The target is a NUDIX domain-containing protein: MNSRTIVSAIIEKDNKLLFGRKSPNIGPYPNTWHLLGGGMKKNETFESAVRREVKEEANIDVEIIEKVGVDEDDEPNKHGQLTHYIFHVYKVRYISGEIKPGDDITELKWIDKDKINELDLCRPSKKLFSD

The starting antibody Fv, with VH and VL each numbered sequentially: VH: QVQLQQSDAELVKPGASVKISCKASGYTDDYYIIHWVKQKPEQGLEWIGYIVPGDGETKYNEKFKGKATLTADKSSSTAYMQLNSLTSEDSAVYFCKMGARSYWGQGTTLTVSS VL: DIVMTQSQKFMSTSLGNRVSVTCKASQNGHGSSAWFQQKPGQSPKTLIYSETRRHSGVPDRFTGSGSGTDFTLTINNVQSEDLAEYFCQQHRMAPLTFGGGTKLEIK

The predicted pose of the binder on its target:
């Protein structure tokens, strides 16, 4: 089975969190809202990967607050191959920049923390935010 | 293809410490997760905590903080669990397991006997 | 903590029958439940993960079902080698927790 390590960013600005959405055919968890993040580059630290992915996907700069934890899930990748994902989740604070969807992201939303459950969240985000 | 090989059974006296090893093979991702689980005879399973050997990240069940210390040696793909201040309540079989899809180690029996 | 409850401690059946082992979580697991089989003297073996997905090498007579808080492991056409204890588990949030187990006996 394929395995892939992912960093995920819980991006805070005031009382809001940033979520993104990709085209249905671009990756796992189609048609759901998810945290920004992505795969590691060779010899890259987790913090570097978080900053890079957030910049690529949303065009903003962030500062690392803390590592929240590690999670796992299995989901078919965009080719239908069942893949084991390992998520290293970081809480980060917005510093600067105007959000602009980049890379595979088609839509970005700042969501009030008390309204996150109104989103159709991907399974890993449901574990973090839903109840 | 994935294998977790644990160290041999231990017989120790109360008050001692023990270090149990779990060597992973057949897996190529540097950031896999090793969980540790306790099973007392004829009882259920209790989660102790996890370690990510690639960066040393740990998380503990509150019940086992101070009792268990999780470490790893990335170069040998080996995770370790040290149990301190042993009592008869620590007598159990201890398993390592890799991830939620889980490959389980064979178990290490710890007997704490006066 | 998410409490996993298996209300049946023991179940008894005959070869070829269908049995269902149930598990209830105190909170929604959001796709994080698993089922393990443990035969006497052996380490646990993963049967089902992510609520419904069969682990590699597990016979198709084992199926997992349910969502949210209610989960069922169904064993069709029970075989003598199915004599074991069966545990559910959640991995949504720490501490990871297991059901108390259900021992399946074969008459």
């Amino acid at each position: 089975m394929n395995s892939r390590t992912i960093v995920s960013a819980i991006i805070e600005k005031d009382n809001k969190l940033l979520f993104g959405r990709k085209s249905p055919n671009i990756g796992p968890y189609p048609n759901t809202w998810h945290l920004l993040g992505g795969g590691m580059k060779k010899n890259e630290t987790f913090e570097s990967a978080v900053r890079r992915e957030v910049k690529e996907e949303a065009n903003i700069d962030v500062e690392i607050i803390e590592k929240v934890g590690v999670d796992e899930d299995d989901e078919p990748n965009k080719h239908g191959q069942l893949t084991h994902y390992i998520f290293h989740v970081y809480k980060v604070r917005y510093i600067s920049g105007e959000i602009k969807p980049g890379d595979d992201i088609t839509e970005l939303k700042w969501i009030d923390k008390d309204k996150i459950n109104e989103l159709d969240l991907c399974r890993p985000s449901k574990k973090l935010f839903s109840d | 293809q994935v294998q977790l090989q644990q160290s041999d059974a231990e017989l120790v006296k109360p008050g001692a410490s023990v270090k149990i090893s779990c060597k992973a093979s057949g897996y190529t991702d540097d950031y896999y997760i090793i969980h540790w689980v306790k099973q007392k005879p004829e009882q259920g399973l209790e989660w102790i905590g996890y370690i990510v050997p690639g960066d040393g990240e740990t998380k503990y069940n509150e019940k086992f903080k101070g009792k268990a210390t999780l470490t790893a040696d990335k170069s040998s793909s080996t995770a370790y669990m040290q149990l301190n201040s042993l009592t008869s309540e620590d007598s159990a079989v201890y398993f390592c397991k890799m991830g939620a899809r889980s490959y389980w180690g064979q178990g290490t029996t710890l007997t704490v006997s006066s | 903590d998410i409490v996993m409850t298996q209300s049946q401690k023991f179940m008894s059946t005959s070869l070829g029958n269908r049995v269902s082992v149930t598990c209830k979580a105190s909170q929604n697991g959001h796709g994080s439940s698993a089922w393990f089989q443990q035969k006497p003297g052996q380490s646990p073996k993963t049967l089902i993960y992510s609520e419904t997905r069969r682990h590699s090498g597990v016979p198709d007579r084992f199926t997992g079902s349910g969502s949210g808080t209610d989960f069922t492991l169904t064993i069709n056409n029970v075989q003598s080698e199915d004599l074991a204890e069966y545990f559910c588990q959640q991995h949504r949030m720490a501490p990871l927790t297991f059901g108390g187990g259900t021992k399946l006996e074969i008459k």

Every structure and effect below came from comparing predicted complexes, and none was measured.

## VL Ser32 to Asp

VL Ser32, in CDR-L1, only grazed target Lys127. With Asp there, predicted affinity was lower. Asp formed a salt bridge with that lysine, and VH Tyr103 gained contact with target Met1. However, the new carboxylate sat near target Asp71 and Asp73, and repulsion probably outweighed the gains.

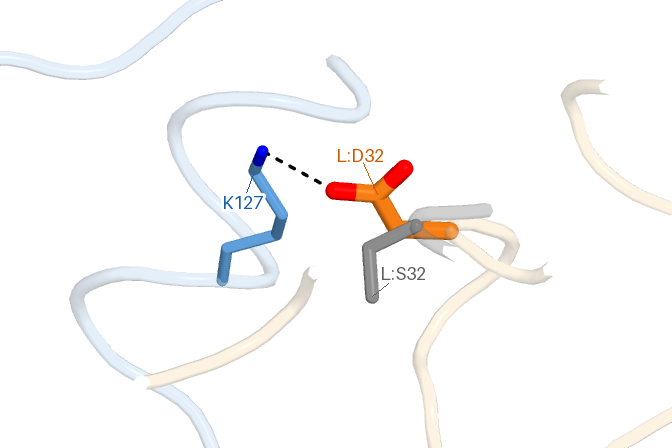
VL Ser32 to Asp beside target Lys127, with the old side chain gray, the new one orange and the target blue. Dashes in these pictures mark polar contacts in a single prediction; the discussion ignores those that don't recur across predictions.

## VH Tyr27 to Lys, VL Gly31 to Arg

VH Tyr27 (CDR-H1) hydrogen-bonded to target Ser3, while VL Gly31 (CDR-L1) brushed target Arg123. The pair was computed to be strongly unfavorable. No reliable binding arrangement emerged, so a lost hydrogen bond and repulsion between arginines remained only possible causes.

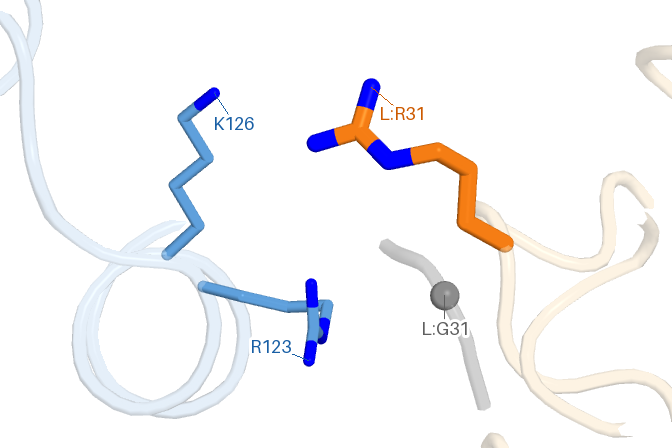
VL Gly31 to Arg, with target Arg123 and Lys126.

## VL His30 to Tyr

VL His30, in CDR-L1, lay against target Lys126 and Lys127. This variant had lower predicted affinity than the starting design. Tyr kept only a faint contact with target Lys127, a loss apparently not offset by new packing of VH Tyr27 and Tyr103 against target Ser3 and Met1.

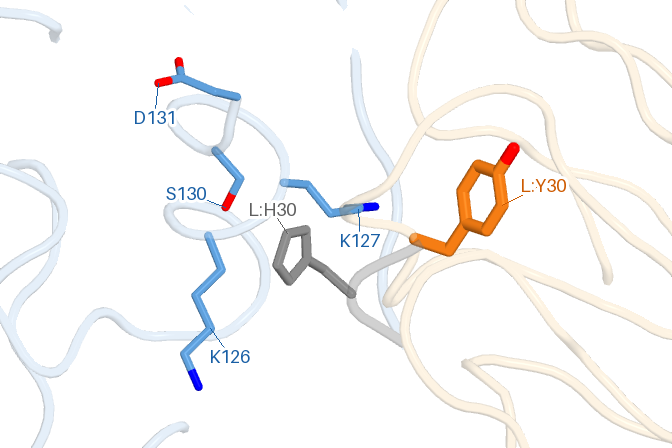
VL His30 to Tyr, with target Lys126, Lys127, Ser130 and Asp131.

## VH Arg101 to Met

In CDR-H3, VH Arg101 touched target Met1, formed a salt bridge with target Asp74 and hydrogen-bonded to target His84. The replacement was computed to be favorable, and this variant became the current lead. Met retained only packing against target Asp74, so the contacts did not explain the gain. Possibly, stripping water from Arg cost more than its polar bonds repaid.

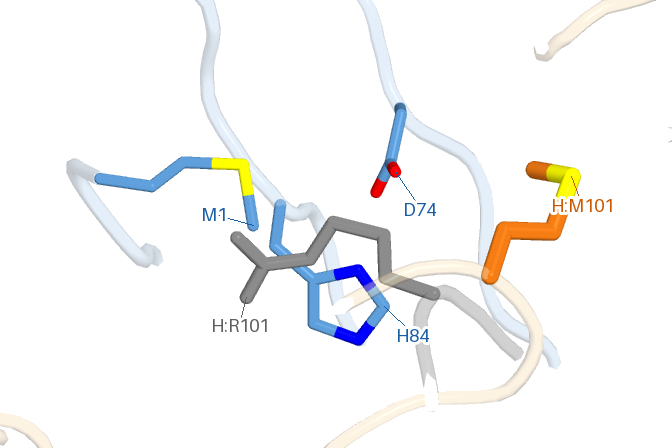
VH Arg101 to Met, with target Met1, Asp74 and His84.

## VL Ser32 to Asp, alongside VH Met101

In the current lead, VL Ser32 still made marginal contact with target Lys127. Predicted affinity was much lower with Asp, and the complex could not be modelled reliably. The nearby target aspartates were again a plausible cause.

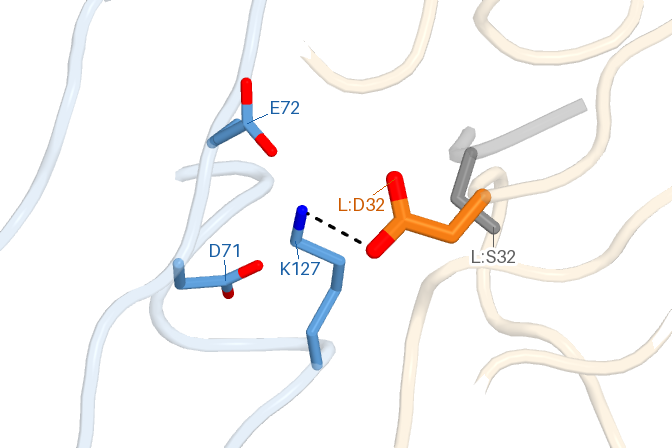
VL Ser32 to Asp, with target Asp71, Glu72 and Lys127.

## VL His55 to Val

VL His55, in CDR-L2, had no consistent target contact. Val left predicted affinity essentially unchanged and was not kept. It also stayed clear of the target, which probably explained the indifference. Elsewhere, VH Met101 reached target Met1, and VH Ala100 lost its backbone hydrogen bond to target Glu72.

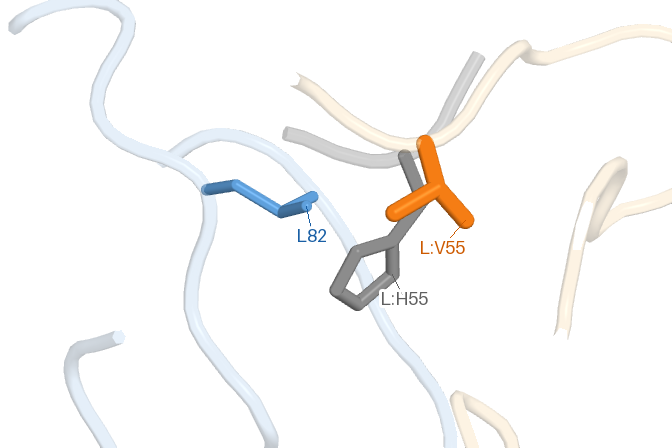
VL His55 to Val, with target Leu82.

## VH Ile33 to Tyr, VL Tyr49 to His

VH Ile33 (CDR-H1) rested on target Glu72, and the framework residue VL Tyr49 on target Asp74 and Leu82. Together, the replacements gave far lower predicted affinity and no dependable placement of the antibody. Tyr may have been too bulky, or His too small to preserve the packing, but their effects could not be separated.

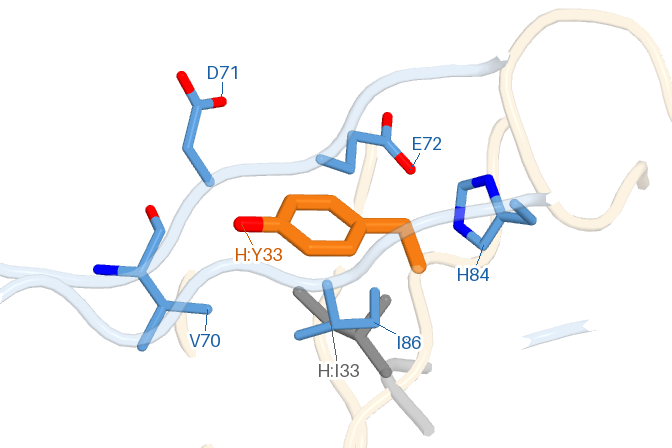
VH Ile33 to Tyr, with target Val70, Asp71, Glu72, His84 and Ile86.

## VH Ala100 to Ser

VH Ala100, in CDR-H3, hydrogen-bonded through its backbone to target Glu72. Ser was computed to be neutral, so Ala stayed. The bond survived, as expected for one needing no particular side chain. Added contacts, from VH Asp29 to target Ser3 and from VH Met101 to target Met1 and His84, brought no evident benefit.

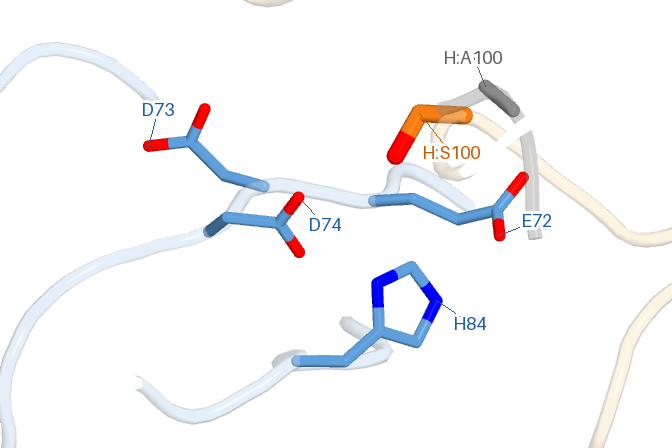
VH Ala100 to Ser, with target Glu72, Asp73, Asp74 and His84.

## VL His55 to Met, VL His91 to Asn

VL His55 lacked a steady partner, whereas VL His91 (CDR-L3) lightly touched target Asp71, Glu72, Asp73 and Lys127. This combination was computed to be highly unfavorable. Met made no lasting contact and Asn no longer reached target Glu72 or Asp73, although VH Met101 gained target His84. Since VL position 55 had tolerated Val, Asn was the likelier cause, but it was never tested alone.

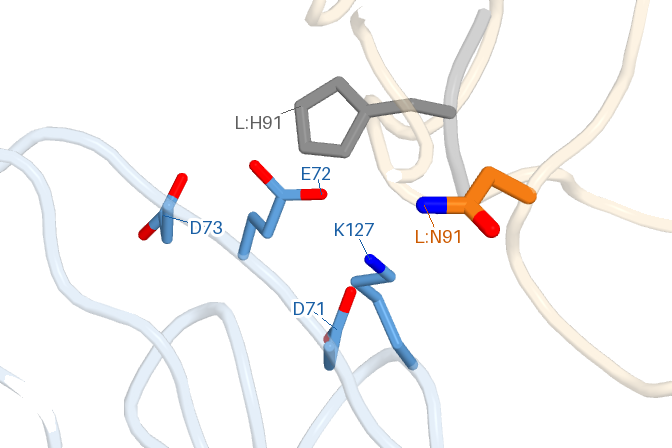
VL His91 to Asn, with target Asp71, Glu72, Asp73 and Lys127.

## VH Tyr32 to Asn, VH Ile33 to Leu

Within CDR-H1, VH Tyr32 skimmed target Ile86 and VH Ile33 leaned on target Glu72. Predicted affinity was higher, and both replacements entered the current lead. Asn hydrogen-bonded to target Ser3 and packed against target Ile86, while Leu covered target Val70 as well as Glu72. VH Asp29 lost its hydrogen bond to the backbone of target Thr5. A closer fit of the loop probably helped, though this variant alone could not assign the credit.

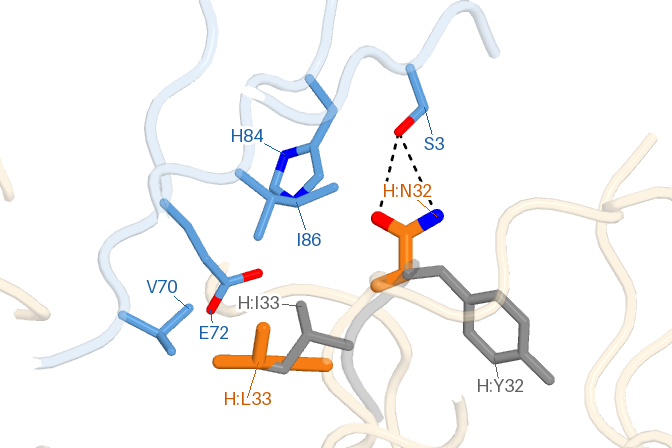
VH Tyr32 to Asn and Ile33 to Leu, with target Ser3, Val70, Glu72, His84 and Ile86.

## VH Val52 to Ile

VH Val52, in CDR-H2, just reached target His88. Ile was computed to be favorable and was carried forward. Larger by one carbon, it settled against target Val70, and VL His30 gained packing with target Lys127. The extra nonpolar contact seemed to outweigh a lost salt bridge between VH Asp55 and target Lys67.

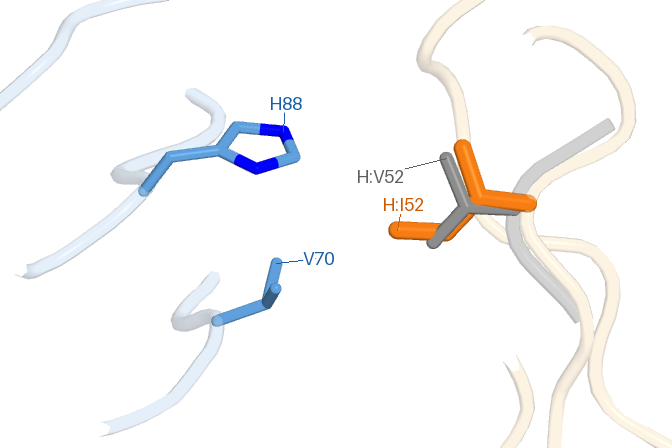
VH Val52 to Ile, with target Val70 and His88.

## VH Asn32 to Tyr

VH Asn32 sat against target Ile86 in the current lead. Restoring Tyr made little difference to predicted affinity, and Asn stayed. Tyr touched that isoleucine only lightly, VH Ile52 lost target Val70, and VL His91 gained a hydrogen bond to the backbone of target Glu72. This reversal suggested that VH Leu33 had supplied most of the earlier paired gain.

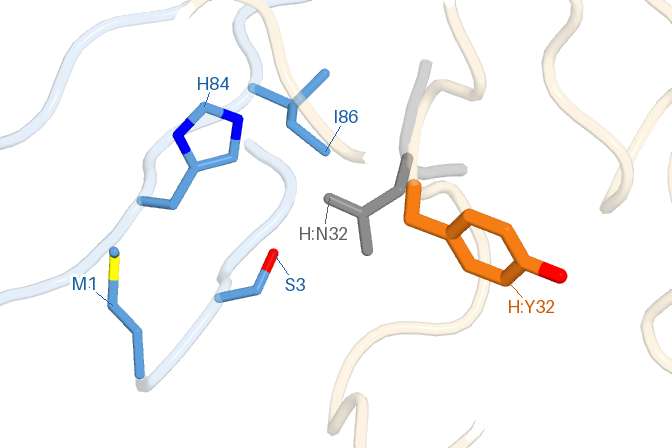
VH Asn32 to Tyr, with target Met1, Ser3, His84 and Ile86.

## VL Met93 to Phe

VL Met93, in CDR-L3, made no persistent contact with the target. Predicted affinity was about the same with Phe, which was not adopted. The ring merely brushed target Lys127, probably burying too little surface to matter.

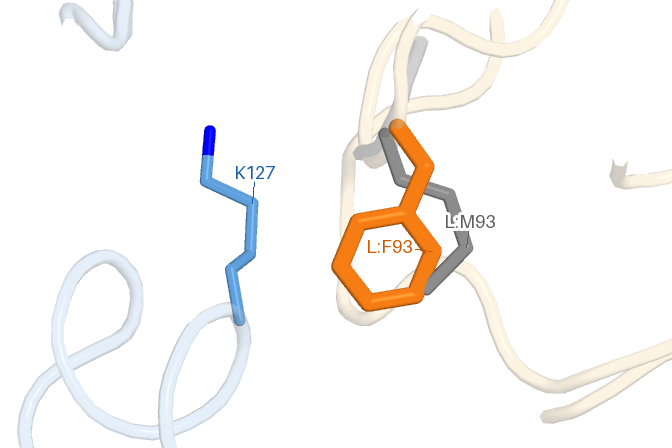
VL Met93 to Phe, with target Lys127.

## VL His30 to Tyr, in the current lead

VL His30 now lay against target Lys126, Lys127 and Ser130 and hydrogen-bonded to the backbone of target Asp131. Tyr was again computed to be unfavorable. It contacted target Lys126, Ser130 and Asp131, hydrogen-bonding to the last, but left target Lys127. VL Arg92 also lost its hydrogen bond to that lysine's backbone. Both Tyr variants thus weakened contact with target Lys127, a likely shared cause.

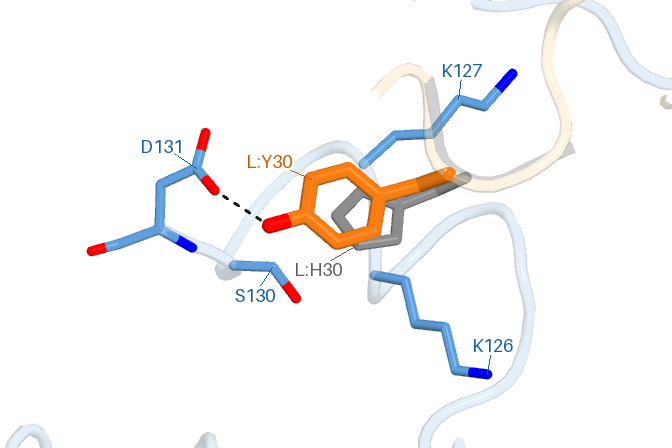
VL His30 to Tyr, with target Lys126, Lys127, Ser130 and Asp131.

## The final design and what the target wants

The best design overall: VH: QVQLQQSDAELVKPGASVKISCKASGYTDDYNLIHWVKQKPEQGLEWIGYIIPGDGETKYNEKFKGKATLTADKSSSTAYMQLNSLTSEDSAVYFCKMGAMSYWGQGTTLTVSS VL: DIVMTQSQKFMSTSLGNRVSVTCKASQNGHGSSAWFQQKPGQSPKTLIYSETRRHSGVPDRFTGSGSGTDFTLTINNVQSEDLAEYFCQQHRMAPLTFGGGTKLEIK

It carried Asn32, Leu33, Ile52 and Met101, all in VH. Its interface was modelled with confidence, and its predicted affinity was much higher than that of the starting design.

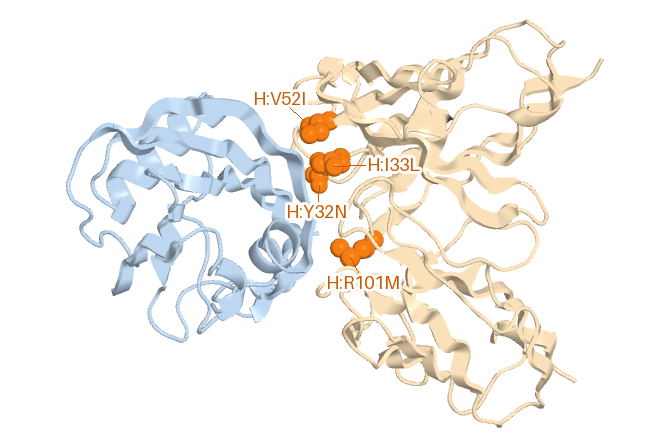
The final complex, with the target pale blue, the binder pale orange and the changed side chains as orange spheres.

The predictions favored aliphatic side chains at three VH positions: Leu33 over target Val70, Glu72 and Ile86, Ile52 beside target Val70, and Met101 against target Asp74. VH position 32 accepted Asn or Tyr, and VH position 100 accepted Ala or Ser. In VL, His was preferred to Tyr at position 30, apparently because it held target Lys127.

Other contacts surrounded these in the final model, though their contributions were not isolated. VH His35 and the backbone of VH Ala100 hydrogen-bonded to target Glu72, and VL Arg92 to the backbone of target Lys127 and Ser130. VH Glu57 and VL Arg53 formed salt bridges with target Lys67 and Glu75, respectively, and VL Tyr49 covered target Asp74 and Leu82.

The predictions argued against Asp at VL position 32, where a salt bridge came with nearby like charges. Less certainly, since they were replaced only in pairs, they favored keeping VH Tyr27 and VL Gly31, Tyr49 and His91, and avoiding Tyr at VH position 33.